Side-chain replacements in a nanobody modeled against a ribosomal protein acetyltransferase

The target was ribosomal-protein-S18p-alanine acetyltransferase from uncultured Candidatus Thioglobus sp., possibly a single domain of it.

Target sequence: MAIKFRKATDDDINALHQLDQLSDSEHHWKLDFFSKNKILLAVIDREIAGFLAYQLSDVVEILRISTHPVFHRQGVASALIEQLKQHTLPIWLEVRAGNGRAYGLYKKLNFKETGIRKKYYSDGEDAKIMLFK

Starting nanobody, numbered sequentially along the chain: QVQLQESGGGLVQAGGSLRLSCAASGNTSIIVAMGWYRQAPGKERELVAGITNKGSTEYADSVKGRFTISRDNAKNTVYLQMNSLKPEDTAVYYCAVSDIPIEFEEENFDYWGQGTQVTVSS

In silico complex, binder last:
Amino acid sequence: MAIKFRKATDDDINALHQLDQLSDSEHHWKLDFFSKNKILLAVIDREIAGFLAYQLSDVVEILRISTHPVFHRQGVASALIEQLKQHTLPIWLEVRAGNGRAYGLYKKLNFKETGIRKKYYSDGEDAKIMLFK
Amino acid sequence: QVQLQESGGGLVQAGGSLRLSCAASGNTSIIVAMGWYRQAPGKERELVAGITNKGSTEYADSVKGRFTISRDNAKNTVYLQMNSLKPEDTAVYYCAVSDIPIEFEEENFDYWGQGTQVTVSS
């Protein structure tokens, strides 16, 4: 199945919120998050397979990546990130120190660890700072 | 917060040429892809040509070989050279920009110009 990409519109906000509720994350974003941020969608067979929320400043900051469970292991997250790499700005993100799967994905995509924020998450877990240039 | 200003439209005889320009202003550092769309009366808006900041281009089949898109990154300006114009090219032409160089589908463009009329007489 080919993955197609498009930017989210206001019509997608409810679907994105529902998709985020299905993710493995400890934290789920409220509806206004999806209206306030830029969101790139991955679409398979007319279905939203995943999304990447980001903001632009002097970097591209990745705020959230979620993949619908039905589409897991089809390269959706890496495909979304690869679209951002075509941007001329560096890409910046934070990932839980204990999230080896996400960390491994970013390493495979040539992100480099550049820092740590100690006890960043509410449960005391550190955040690793990763950058793609 | 990018503003687009189109120019160069007008009336031209079939077989003639026009050059459209679109200058971007505001937060231009985020611009990656620029493109031209057109909408004829009673038809859907369609891609004419697109170009990325690295020079990759795409053209609609109906204009391939007749139209050339180019950009001046220092001026944040995209151009459309239209040669061998036909009455079927009559449309309002819109400039558009995106912060991501993904498929040149209409929903992927964040900022749009007001449009400039091109009319090709037979």
């Amino acid at each position: 199945m080919a993955i197609k990409f498009r930017k989210a519109t206001d019509d997608d906000i409810n679907a994105l919120h529902q998709l985020d509720q299905l993710s493995d994350s400890e934290h789920h974003w409220k509806l206004d998050f999806f209206s306030k941020n830029k969101i790139l969608l991955a679409v398979i067979d007319r279905e939203i397979a995943g999304f990447l929320a980001y903001q632009l400043s002097d970097v591209v900051e990745i705020l959230r990546i979620s993949t619908h469970p039905v589409f897991h292991r089809q390269g959706v997250a890496s495909a979304l990130i690869e679209q951002l790499k075509q941007h001329t700005l560096p890409i910046w993100l934070e990932v839980r120190a204990g999230n080896g799967r996400a960390y491994g994905l970013y390493k495979k995509l040539n992100f480099k660890e550049t820092g740590i924020r100690k006890k960043y998450y509410s449960d005391g877990e550190d955040a690793k700072i990763m950058l793609f240039k | 917060q990018v503003q687009l200003q189109e120019s160069g439209g007008g009336l031209v005889q079939a077989g003639g040429s026009l050059r459209l320009s679109c200058a971007a202003s505001g937060n231009t550092s985020i611009i990656v892809a620029m493109g031209w769309y057109r909408q004829a009366p009673g038809k859907e808006r369609e891609l004419v040509a697109g170009i990325t900041n690295k020079g990759s281009t795409e053209y609609a089949d109906s204009v391939k070989g007749r139209f050339t898109i180019s950009r001046d990154n220092a001026k944040n300006t995209v151009y459309l050279q239209m040669n061998s114009l036909k009455p079927e090219d009559t449309a309002v032409y819109y400039c558009a920009v995106s912060d991501i160089p993904i498929e040149f589908e209409e929903e992927n463009f964040d900022y749009w110009g007001q449009g400039t009329q091109v009319t090709v007489s037979s």

All structures were computed, and every statement about binding is a prediction from a modeled interface, not a measurement.

Step 1. P101→V, in the nanobody's CDR3, was computed to be favorable. The starting design could not be placed on the target with confidence. With valine the complex took a defined form, in which V101 lay against Q86 of a target helix and hydrogen-bonded to it through its own backbone. Proline lacks an amide hydrogen and restricts the main chain, so its removal may have freed the loop to make this bond. The variant became the incumbent, the best design so far and the basis for the next step.

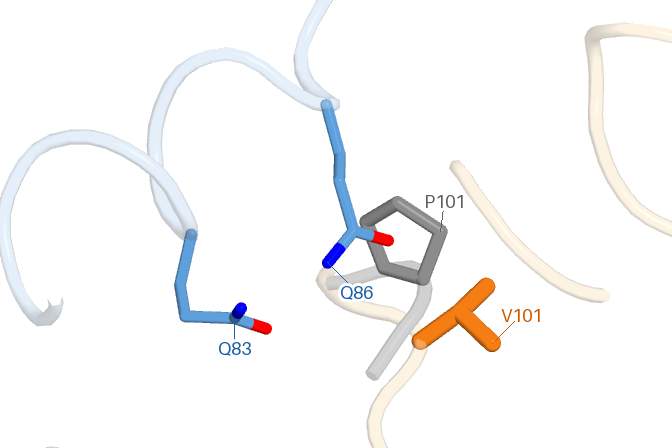
P101→V, with the old side chain in gray, the new one in orange, and target residues Q83 and Q86 in blue. Dashes in these pictures mark polar contacts in a single prediction; only those that persist from model to model count as bonds in the text.

Step 2. E105→D left predicted affinity essentially unchanged. Neither acid made a persistent contact with the target at this CDR3 position, so shortening the side chain while keeping its charge had little to disturb. The incumbent was retained.

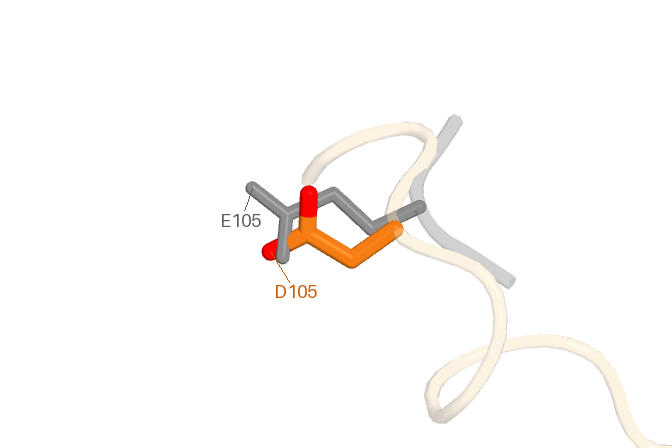
E105→D, with no target residue near enough to be drawn.

Step 3. With D99→F, predicted affinity was much lower. In the incumbent, D99 of CDR3 formed salt bridges with target K7 and K38, hydrogen-bonded to Y54, and rested against Y54, L56 and H87, while its backbone also bonded to H87. The phenylalanine variant had no reliable binding geometry. A bulky, uncharged ring can neither pair with lysines nor stand in for a carboxylate's hydrogen bonds, which probably explained the loss. D99 was kept.

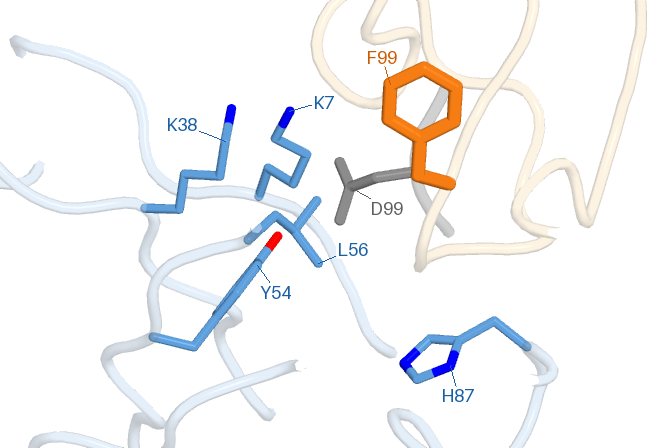
D99→F, shown with target K7, K38, Y54, L56 and H87.

Step 4. Predicted affinity was higher with I100→L. The CDR3 isoleucine had only grazed target K7, L40, Y54, Q83, L84 and Q86. Leucine settled against K7, L40, L84 and Q86, bridging the target's strands and helix, and nanobody I102 gained contact with K7. The two side chains are equal in size, but leucine branches farther from the backbone, a shape that apparently fitted this site better. L100 was carried forward.

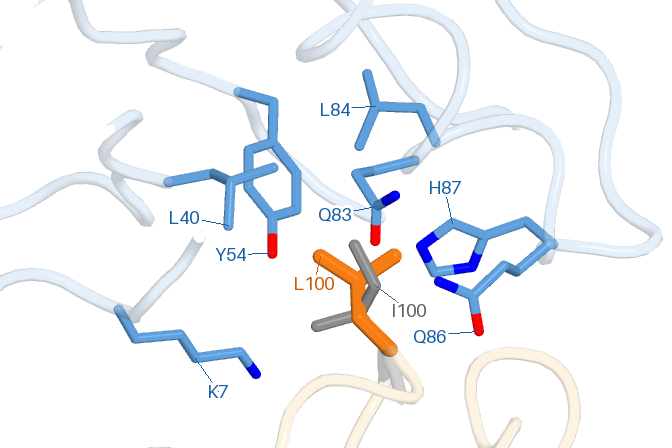
I100→L, shown with target K7, L40, Y54, Q83, L84, Q86 and H87.

Step 5. N108→D was computed to be about neutral. The CDR3 asparagine had hydrogen-bonded to the backbone of target K7, whereas the aspartate bonded to K7 through its own backbone. Nanobody I102 and D110 both stopped packing against that lysine. The added negative charge found no salt bridge despite the basic residues nearby, and the incumbent stayed.

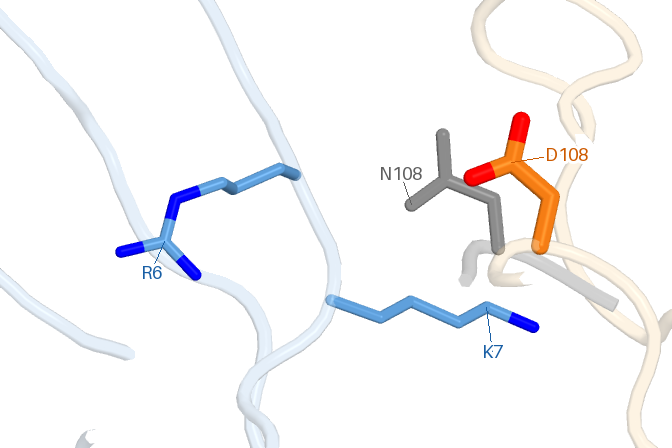
N108→D, shown with target R6 and K7.

Step 6. The pair I102→Q + E107→A, both in CDR3, was computed to be unfavorable. I102 had covered the target strand residues F5, R6, K7 and L40. Glutamine left that patch to lie against Q86 and hydrogen-bond with it. E107 had been in marginal contact with target R6, K7 and T9, and alanine only brushed K7. Elsewhere, nanobody I30 and L100 gained backbone hydrogen bonds to H87 and Q86, respectively, and L100 reached Y54. However, nanobody S98 lost its bond to K7, and D99 lost its packing on Y54 and a bond to H87. Giving up the nonpolar contact at 102 was a plausible cause, although this step could not separate the replacements. Neither was kept.

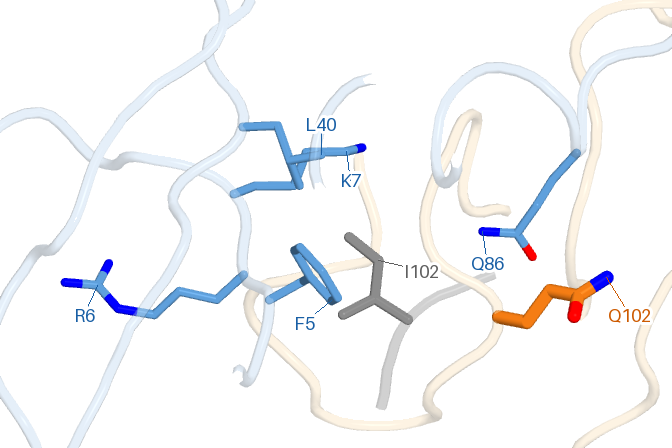
I102→Q, shown with target F5, R6, K7, L40 and Q86.

Step 7. E107→G made no appreciable difference to predicted affinity. The glutamate's faint contacts with target R6, K7 and T9 shrank to a faint contact with K7 alone. Since the whole side chain could be removed without evident cost, position 102 became the likelier source of the decline in step 6. The incumbent was unchanged.

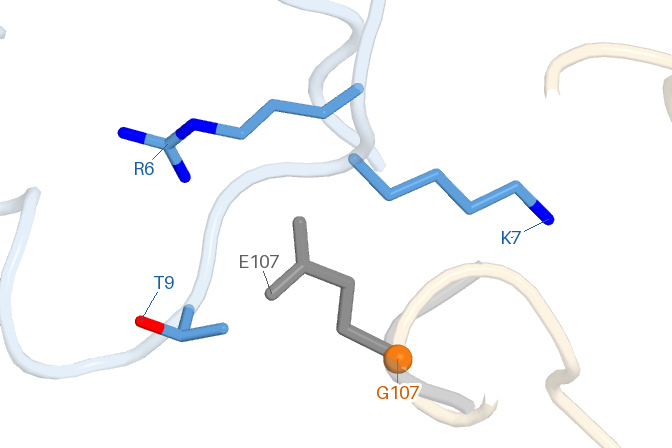
E107→G, shown with target R6, K7 and T9.

Step 8. D99→T was computed to be strongly unfavorable. The aspartate had been linked to target K7 and K38 by salt bridges and to Y54 and H87 by hydrogen bonds, and the threonine variant could not be positioned with confidence. Threonine is small and polar, so bulk alone was unlikely to account for the earlier result with phenylalanine. Both variants lacked the carboxylate, which pointed to a need for its charge and bonding geometry. D99 remained.

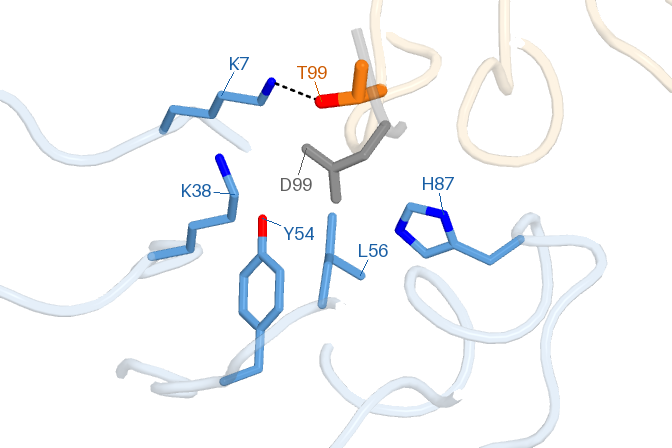
D99→T, shown with target K7, K38, Y54, L56 and H87.

Step 9. For I102→T, predicted affinity was lower. Threonine still touched target F5 and R6 but no longer packed against K7 or L40. A new hydrogen bond from nanobody N53 to the Q86 backbone, and new contact between L100 and target Y54, did not compensate. Threonine shares isoleucine's branching but is shorter and more polar, and it probably covered too little of the patch. It was not adopted.

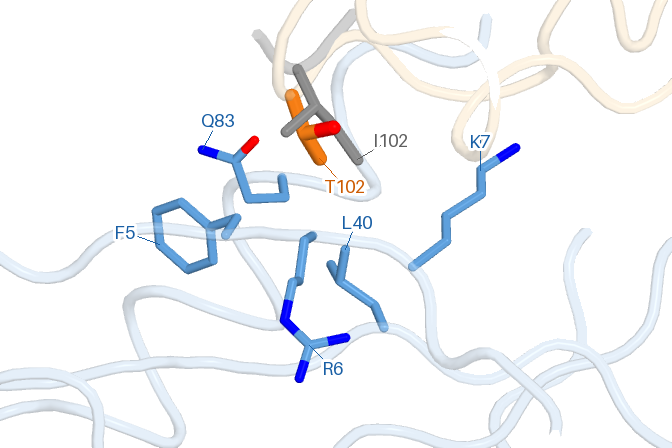
I102→T, shown with target F5, R6, K7, L40 and Q83.

Step 10. I102→A also gave lower predicted affinity. Of the isoleucine's target partners, alanine kept only F5. The contacts of nanobody N53 and L100 seen in step 9 reappeared, while D99 lost packing and a hydrogen bond with target H87. Taken with glutamine and threonine, this suggested that position 102 needed both nonpolar character and enough length to reach L40 and the hydrocarbon stem of K7. The incumbent was retained.

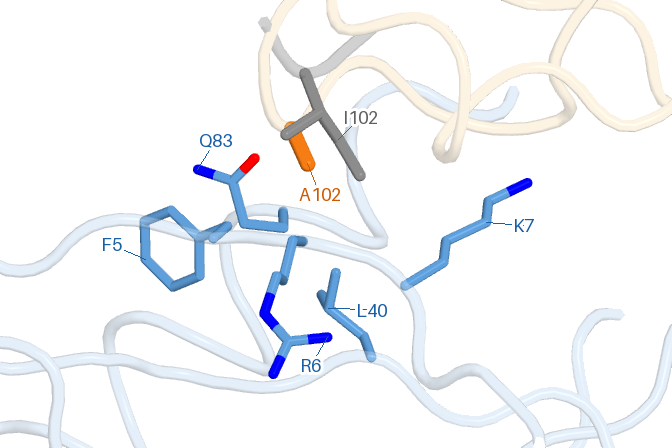
I102→A, shown with target F5, R6, K7, L40 and Q83.

Step 11. Predicted affinity was far lower after I30→V + D99→K. In the incumbent, I30 of CDR1 leaned on target L56 and D99 paired with K7 and K38. The variant yielded no dependable complex. Lysine at 99 would bring a positive charge toward those target lysines, and the other replacements of D99 had been very costly on their own. It was therefore the likely cause, but the effect of shortening I30 remained unknown. Both replacements were dropped.

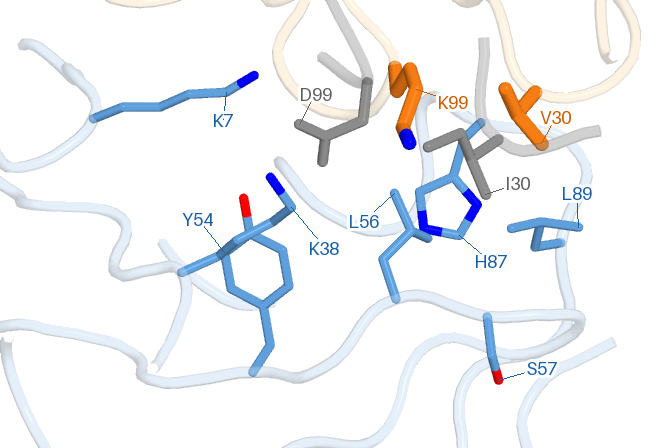
I30→V + D99→K, shown with target K7, K38, Y54, L56, S57, H87 and L89.

Step 12. V32→I + N53→E + I102→L was computed to be favorable. In CDR1, V32 had packed against target Q86 and H87, whereas I32 merely skimmed Q86. In CDR2, the slight contact of N53 with Q86 gave way to no lasting contact for E53. L102 held target F5, K7 and L40, though not R6, and nanobody D99 lost its salt bridge to K38. These contacts did not explain the gain, and no single replacement could be credited. Leucine was at least consistent with a preference for a large aliphatic residue at 102. All three entered the incumbent.

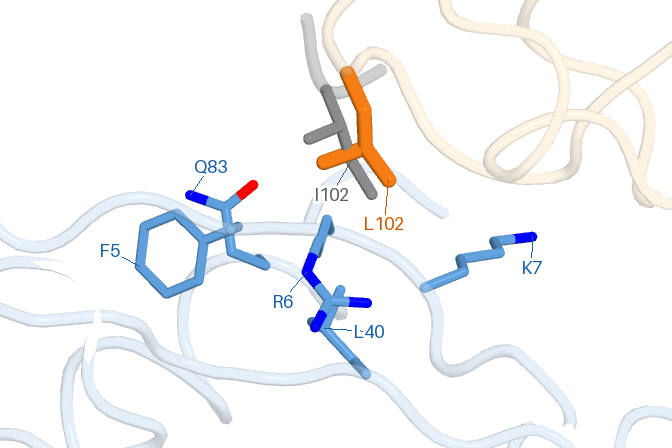
I102→L, shown with target F5, R6, K7, L40 and Q83.

Step 13. E105→D, applied to the new incumbent, was again computed to be neutral. Neither residue engaged the target steadily. The salt bridge between nanobody D99 and target K38 returned without an evident predicted benefit, suggesting that this particular bridge was not decisive by itself. E105 was kept.

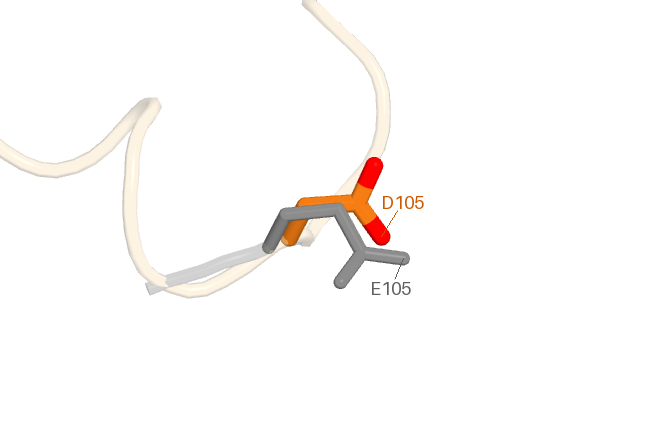
E105→D, with no target residue within drawing range.

Step 14. With D110→W, predicted affinity fell sharply. D110, late in CDR3, had lain against target K7 and formed salt bridges with K7 and K38, the same lysines approached by D99. The tryptophan variant had no well-defined placement on the target. Loss of the charge pairing, crowding by the large ring, or both could have been responsible. The incumbent stood.

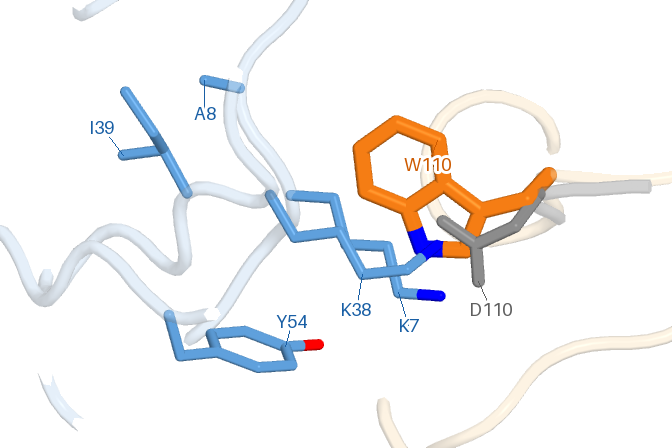
D110→W, shown with target K7, A8, K38, I39 and Y54.

Step 15. The combination I32→V + D110→K + Y111→N was computed to be highly unfavorable. Nanobody I32 and Y111 had made only light contact with target Q86 and K38, respectively, while D110 bridged K7 and K38. No trustworthy arrangement emerged for the variant. Valine at 32 had been compatible with a defined complex in earlier incumbents, and charge reversal beside the target lysines was the most plausible cause, although the replacements were not separated. None was retained.

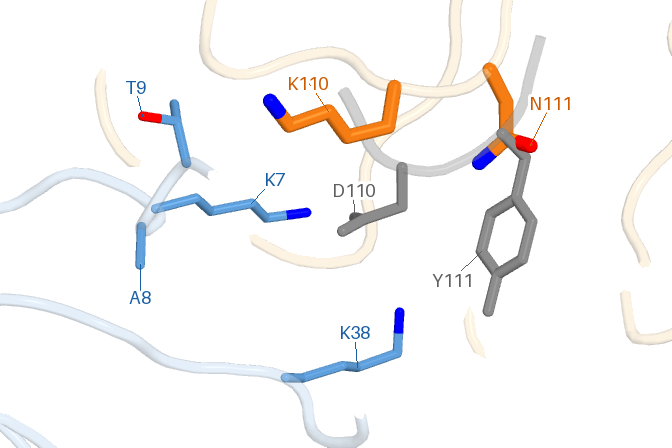
D110→K + Y111→N, shown with target K7, A8, T9 and K38.

Step 16. S29→T + N108→W + D110→E gave much lower predicted affinity. In the incumbent, S29 of CDR1 just reached the target loop residues T88 and L89, N108 hydrogen-bonded to the K7 backbone, and D110 paired with K7 and K38. The variant could not be placed reliably. Keeping a negative charge at 110 was thus not enough in this combination. The longer glutamate may have misplaced that charge, or tryptophan at 108 may have crowded the target strand, and a contribution from T29 could not be excluded. The incumbent was kept.

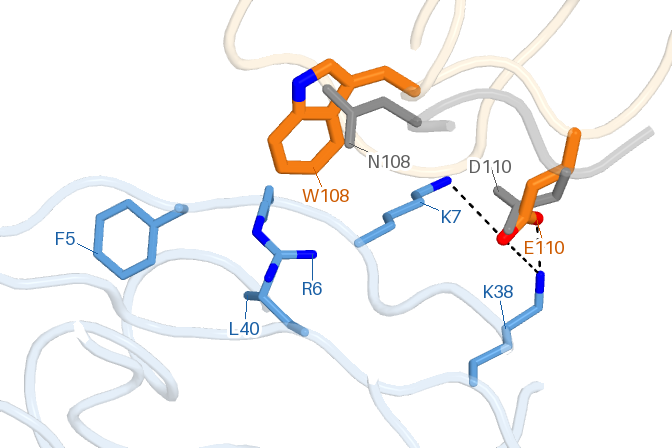
N108→W + D110→E, shown with target F5, R6, K7, K38 and L40.

Step 17. Predicted affinity was higher with S29→Q + E53→N. Where serine had scarcely met target T88 and L89, the longer glutamine packed against L89, and nanobody L100 gained contact with target H87. Position 53, restored to its starting asparagine, had no stable target contact before or after. The added reach at 29 was a reasonable explanation, but it was not tested apart from the removal of the charge at 53. Both replacements were carried forward.

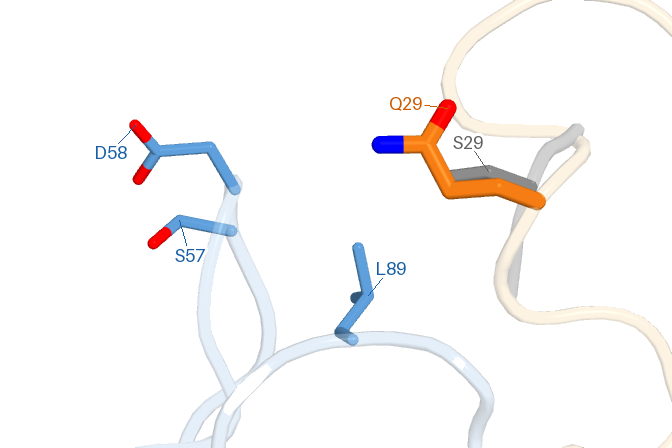
S29→Q, shown with target S57, D58 and L89.

The incumbent after step 17 was the best design overall, differing from the start by S29→Q + V32→I + I100→L + P101→V + I102→L. Its predicted affinity was far higher than that of the starting nanobody, although confidence in the modeled interface was only moderate.

Final nanobody: QVQLQESGGGLVQAGGSLRLSCAASGNTQIIIAMGWYRQAPGKERELVAGITNKGSTEYADSVKGRFTISRDNAKNTVYLQMNSLKPEDTAVYYCAVSDLVLEFEEENFDYWGQGTQVTVSS

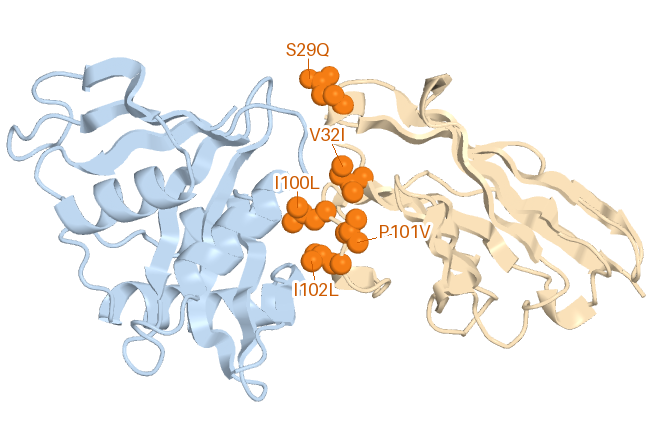
The final complex, with the target in pale blue, the nanobody in pale orange, and side chains that differ from the start as orange spheres.

The predictions favored a binder that met this target mainly through CDR3, with acidic residues flanking a short aliphatic stretch. Aspartate was preferred at 99, where in the final model it paired with target K7 and hydrogen-bonded to Y54 and H87, and at 110, where it bridged K7 and K38. Between them, the favored residues were leucine at 100 against target L40, Q86 and H87, valine in place of proline at 101 with a backbone bond to Q86, and leucine or isoleucine at 102 across F5, R6, K7 and L40.

Supporting contacts, whose individual value was less certain, came from CDR1, where N27 bonded to the backbone of target S57, Q29 rested on L89 and I30 on L56. In CDR3, N108 bonded to the K7 backbone and Y111 to K38. Nanobody E107 formed a salt bridge with target R6 in the final model, although it had earlier tolerated glycine, and position 105 accepted either acid.

The predictions argued against small or polar residues at binder position 102, proline at 101, and above all the replacement of D99 or D110, since every variant lacking either aspartate lost its defined placement on the target.